Client: Which surface of the target, an anti-sigma factor antagonist from the Bacteroidota/Chlorobiota group, does this 83-residue minibinder cover?

Target: MNYTINKIDGIAIFTLNENRLDANISGLVKGEFTALVKENSVRKMVIDLSSVESCDSSGLSTLLVANRLMGSVSGSLRIVCPSKKILTLIKITQLDKVLKLSNSYEEAMSELKLLH

Starting binder: LLEALYRFLEALQNGNPEEAYRSRTRLVREMRARGIPERLISETLRRMRRFAESYRRRGRRPSREEILLEADDVYADLAMELA

Predicted starting complex, target first:
Amino acid sequence: MNYTINKIDGIAIFTLNENRLDANISGLVKGEFTALVKENSVRKMVIDLSSVESCDSSGLSTLLVANRLMGSVSGSLRIVCPSKKILTLIKITQLDKVLKLSNSYEEAMSELKLLH
Amino acid sequence: LLEALYRFLEALQNGNPEEAYRSRTRLVREMRARGIPERLISETLRRMRRFAESYRRRGRRPSREEILLEADDVYADLAMELA
């Protein structure tokens, strides 16, 4: 699984460099989110999905897990999803009412920096 | 809805018929309010009972995290079915 994790101004940035967010990688992705929140005490996180072109229900579940983990520690999560296909999927499934989406990496970072 | 899924899965582990009935009733009400067809409601309830039965057959209870993960998966599957 190709991904990066960076930390800038107390914000953890998980960037998925895979074309698909699906059942093949969902377990590993959930594990990384769990470690960030529980082991590394992350309280501000960006999940950057800008390279992702397709997603199945297992992939959507990973985003729900991240949202639940961050909520459990009163943290803040933003999801960057500039792919029109994935954005449409999140809106059609009404997960945009549960997840906070940002139009760009810069917008997500700006919004999280304002939360102190 | 997601909270109702969590509560019903938890209730199924506790063995209290009144708790299970109340949590199921609330879950079904919320699913109907979301426009989920009765066929999917029935299928979802069977899935959640099979989850509980699977652990009972193995002689152990699922952890709180295992329950939350199942609820997240159920929610995601329902969302995809309705899309």

Consultant: A mostly helical patch. The target offers hydrophobic Leu60, Leu64, Val65, Leu89, Ile92 and Leu95, polar Ser57, Ser61 and Thr93, and positively charged Lys30 and Arg68. The binder lays its fourth helix across them. All structures and changes in binding here are computed, and none has been checked by experiment. Each trial modifies the template, meaning the best design so far.

Client: What does E65I/A79S do on that helix?

Consultant: It is computed to be strongly unfavorable. In the template, binder Glu65 forms a salt bridge with target Arg68, and binder Ala79 rests against target Thr93. The variant cannot be placed reliably, so the lost charge and the added polarity are both only suspects.

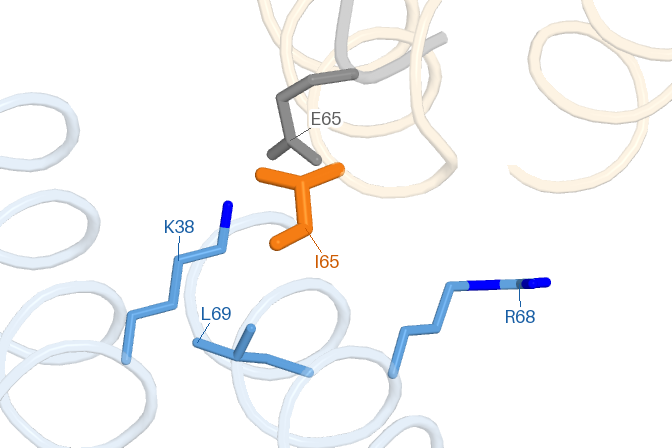
E65I near target Lys38, Arg68 and Leu69, with the old side chain gray, the new one orange and target residues blue. The close-ups each come from a single predicted structure, whose polar contacts are dashed; the discussion ignores those that don't recur across predictions.

Client: And D73Q/A76E?

Consultant: This too is computed to be very unfavorable, with no dependable binding mode. Binder Asp73 pairs with target Lys30 and hydrogen-bonds to target Ser61, while binder Ala76 nestles against target Ser57, Leu60 and Ser61. Removing a paired charge and burying an unpaired one could each be costly.

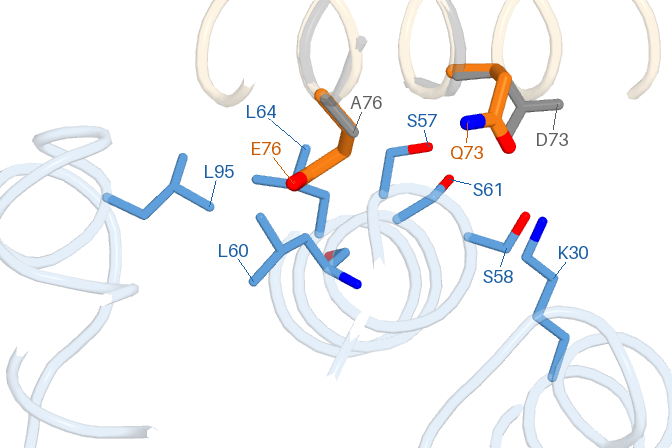
D73Q/A76E laid onto the earlier pose, with target Lys30, Ser57, Leu60 and Ser61.

Client: How does L69F/D72E fare?

Consultant: The pair is computed to be highly favorable and becomes the template. Binder Leu69 only grazes the target, whereas Phe69 lies against target Lys30 and Val65. Binder Glu72 keeps the aspartate's contacts with target Leu64 and Val65 and its bridge to target Arg68, and now also packs against that arginine. Both larger side chains plausibly fill spare room, though their contributions can't be separated. Elsewhere, binder Glu65 gains a bridge to target Lys38 and binder Asp73 a backbone hydrogen bond with target Ser61, while binder Ala76 leaves target Leu60.

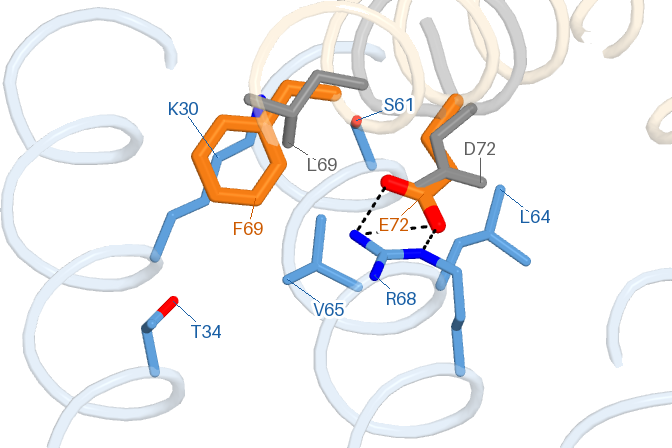
L69F/D72E with target Lys30, Leu64, Val65 and Arg68.

Client: What about E65N/A76D?

Consultant: It is computed to be sharply unfavorable, and the binder's placement becomes uncertain. Asparagine cannot reproduce binder Glu65's salt bridges to target Lys38 and Arg68, and aspartate probably pays to shed water where alanine meets target Ser57 and Ser61.

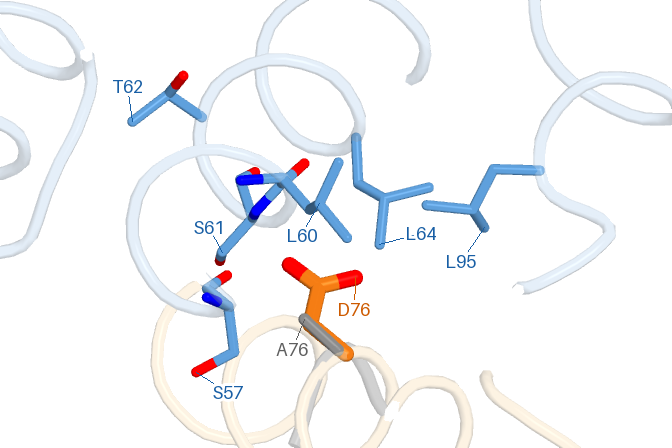
A76D laid onto the earlier pose, among target Ser57, Leu60 and Ser61.

Client: And Y75M/A76V?

Consultant: That trial is also computed to be strongly unfavorable. The template's Tyr75 covers target Leu64, and its Ala76 meets target Ser57 and Ser61. Losing the flat ring or adding a branched side chain may spoil the fit, but there is no trustworthy pose to tell.

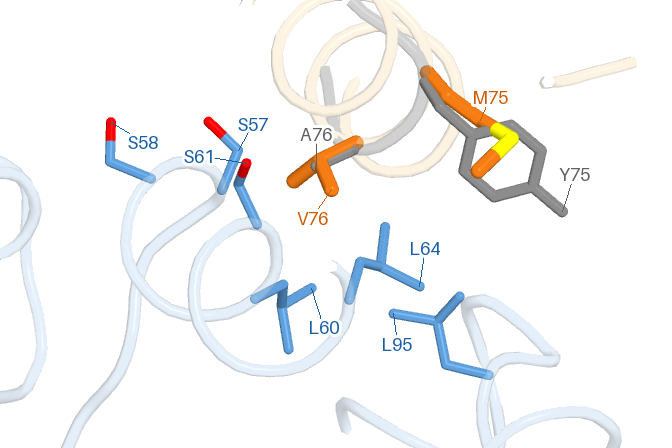
Y75M/A76V laid onto the earlier pose, beside target Ser57, Ser61 and Leu64.

Client: What comes of D77L/A79W?

Consultant: It is computed to be unfavorable, so the template stands. Binder position 77 trades a hydrogen bond to target Ser57 for nonpolar contact. Binder Trp79 keeps alanine's contact with target Thr93 and reaches target Gln94, and binder Ala76 regains target Leu60. The extra contact doesn't pay, perhaps because the new hydrophobic bulk lands on polar partners.

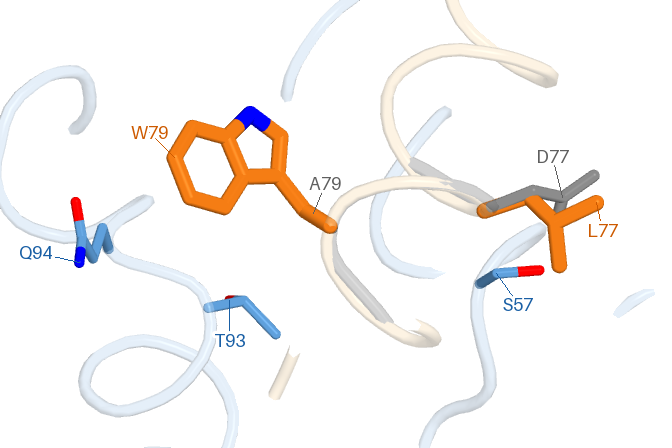
D77L/A79W with target Ser57, Thr93 and Gln94.

Client: And L68G/A76Q?

Consultant: The result is computed to be very unfavorable, without a reliable complex. Glycine removes binder Leu68's contact with target Arg68 and tends to loosen helices. Glutamine may struggle to satisfy its amide in alanine's place beside target Ser57 and Ser61.

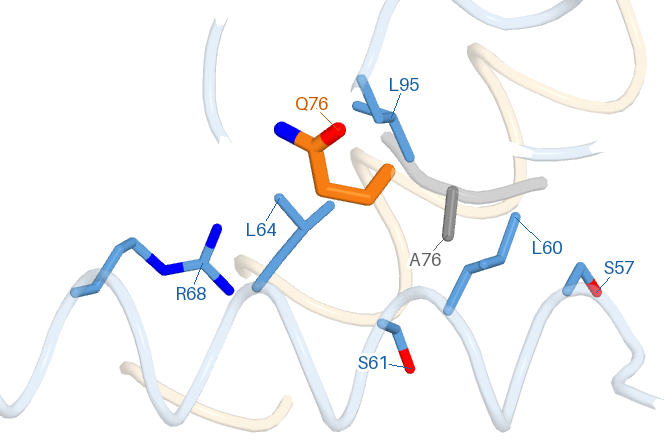
A76Q with target Ser57, Leu60, Ser61 and Leu64.

Client: What do two serines do, A76S/M80S?

Consultant: They are computed to be strongly unfavorable. Binder Ser76 keeps alanine's contacts and adds a hydrogen bond to the backbone of target Ser61. However, binder Met80 spans target Ser57, Leu60, Leu89 and Thr93, a surface Ser80 hardly reaches. That lost packing is the likelier cause.

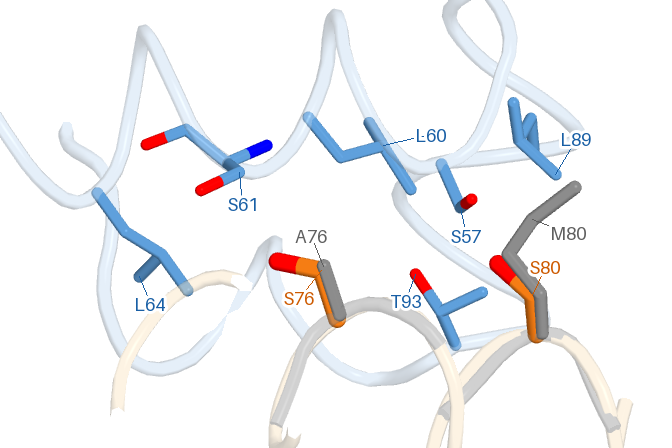
A76S/M80S with target Ser57, Leu60, Ser61, Leu89 and Thr93.

Client: How about E65Q/E72V?

Consultant: This is computed to be heavily unfavorable. Binder Gln65 loses the bridges to target Lys38 and Arg68. Binder Val72 still meets target Leu64 and Val65 and adds target Ser61, but gives up the arginine. Binder Asp73 also loses its backbone hydrogen bond, and binder Ala76 its contact with target Ser57. Hydrophobic contact apparently cannot replace these charge pairs.

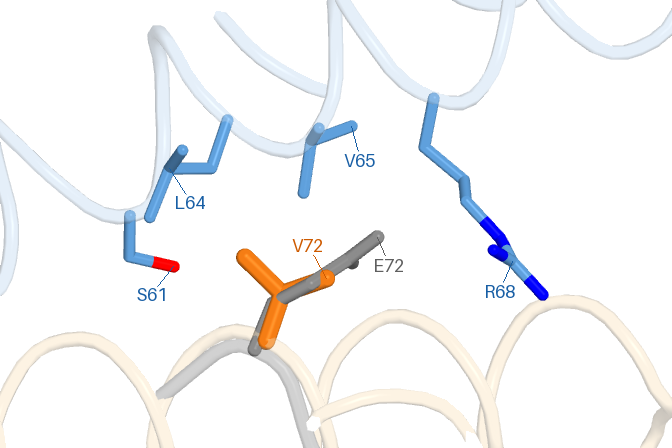
E72V with target Ser61, Leu64, Val65 and Arg68.

Client: And E65D/A76I?

Consultant: It is computed to be roughly neutral and isn't carried forward. The shorter binder Asp65 holds target Lys38 but loses target Arg68. Binder Ile76 extends beyond the two serines to target Leu60, Leu64 and Leu95, while binder Met80 leaves target Ser57 and Leu60 and binder Asp73 loses its backbone bond. Gains and losses may cancel, and position 76 evidently can accommodate more than alanine.

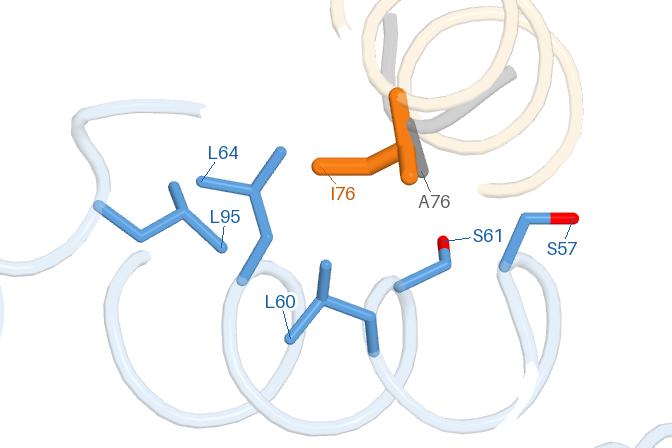
A76I with target Ser57, Leu60, Ser61, Leu64 and Leu95.

Client: What happens with L68H/D77A?

Consultant: These substitutions are computed to be favorable, and both enter the template. Binder His68 leans on target Arg68 as leucine does, binder Ala77 gives up the hydrogen bond to target Ser57, and binder Ala76 recovers target Leu60. That hydrogen bond seems dispensable. Alanine may steady the helix, but the contacts don't clearly explain the gain.

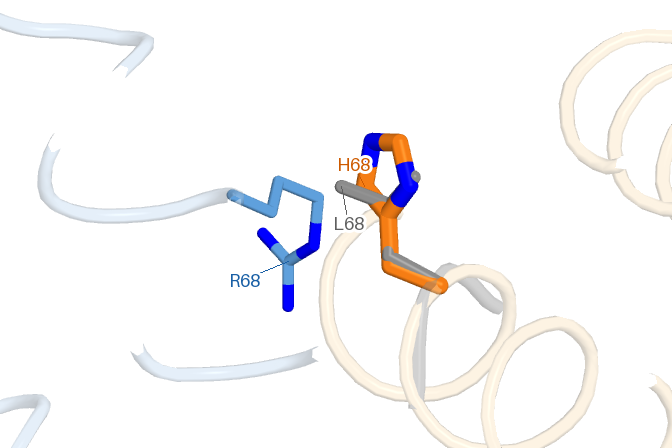
L68H beside target Arg68.

Client: And E72M/D73H?

Consultant: The pair is computed to be strongly unfavorable, with no credible docking arrangement. It removes the acids that bridge to target Arg68 and Lys30, including the one hydrogen-bonded to target Ser61. Those links probably help hold the helix in register.

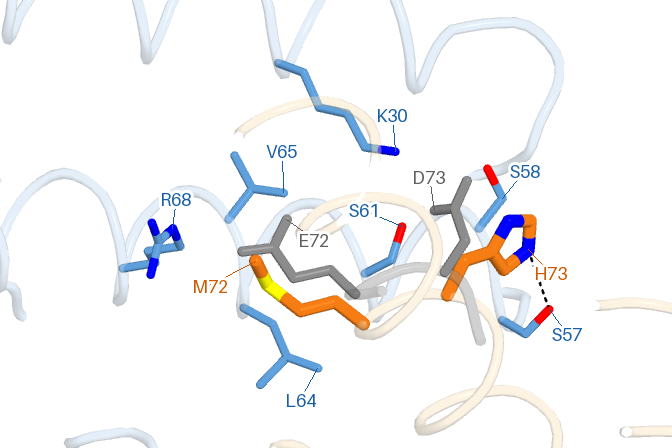
E72M/D73H with target Lys30, Ser61, Leu64 and Arg68.

Client: What of E72D/A76V?

Consultant: It is computed to be very unfavorable. Binder Asp72 retains the bridge to target Arg68 but no longer packs against it, and binder Val76 reaches nothing beyond alanine's partners. Binder His68 gains a hydrogen bond to that arginine, yet binder Glu65 loses its bridge there, binder Asp73 its backbone bond, and binder Tyr75 its contact with target Leu64. Either substitution might be unseating the helix.

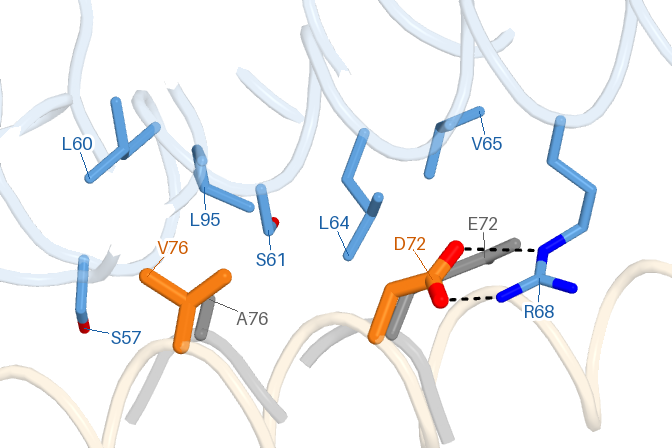
E72D/A76V with target Leu60, Ser61, Leu64 and Arg68.

Client: And H68E/D73W?

Consultant: That is computed to be sharply unfavorable, leaving the pose unresolved. Tryptophan cannot supply binder Asp73's charge for target Lys30, and may crowd target Ser61. Replacing the histidine that lies against target Arg68 could also contribute.

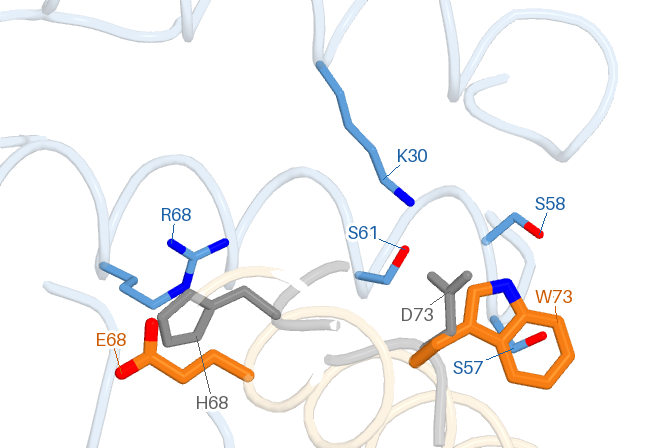
H68E/D73W with target Lys30, Ser61 and Arg68.

Client: How does R64E/A79L do?

Consultant: It is computed to be favorable, giving a new template. Binder Leu79 keeps alanine's contact with target Thr93 and adds target Leu95, a hydrophobic partner that tryptophan misses. Binder position 64, earlier in the same helix, has no stable target contact either way. Leucine is thus the more apparent explanation, though the charge reversal may matter.

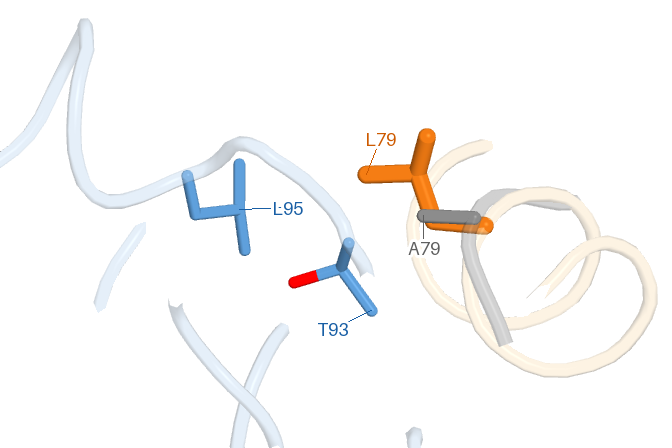
A79L with target Thr93 and Leu95.

Client: And E18R/S42A, in the binder's second and third helices?

Consultant: It is computed to make little difference, so the template stays. Neither position engages the target consistently, before or after.

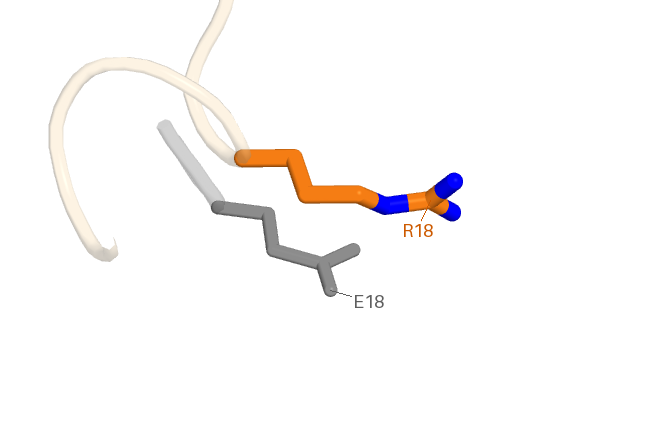
E18R, with no target residue near enough to draw.

Client: Which design is best overall?

Consultant: The one carrying R64E/L68H/L69F/D72E/D77A/A79L. Together these are computed to be highly favorable relative to the start, with a confidently predicted interface.

Final binder: LLEALYRFLEALQNGNPEEAYRSRTRLVREMRARGIPERLISETLRRMRRFAESYRRRGRRPSEEEIHFEAEDVYAALLMELA

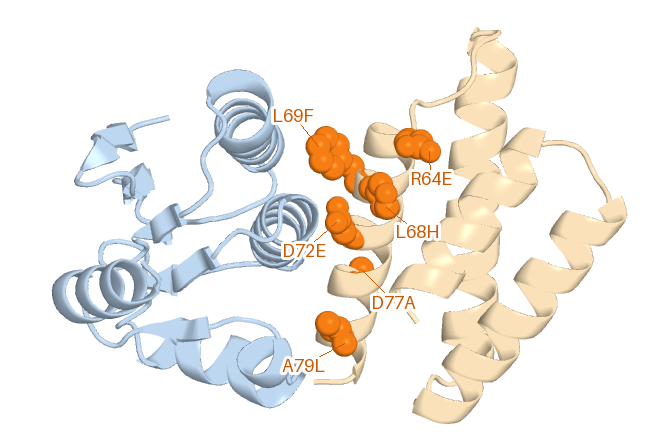
The final complex, target pale blue and binder pale orange, with side chains that differ from the start as orange spheres.

Client: So what does this target want from a binder?

Consultant: The predictions favor a helix that combines acids with fitted hydrophobic side chains, although paired substitutions leave individual credit uncertain. Binder Glu65, Glu72 and Asp73 answer target Lys38, Arg68 and Lys30. Rings at binder 68, 69 and 75 cover target Arg68, Val65 and Leu64 respectively, while binder Leu79 and Met80 reach the patch around target Leu60, Leu89, Thr93 and Leu95. Alanine suits binder 76 and 77, with isoleucine tolerated at 76 in one pairing.

The predictions disfavor designs that remove those acids, shorten binder Met80 to serine, or put polar or charged residues at binder 76, where valine also appears only in unfavorable pairs. Added bulk seems most useful where it finds a nonpolar partner.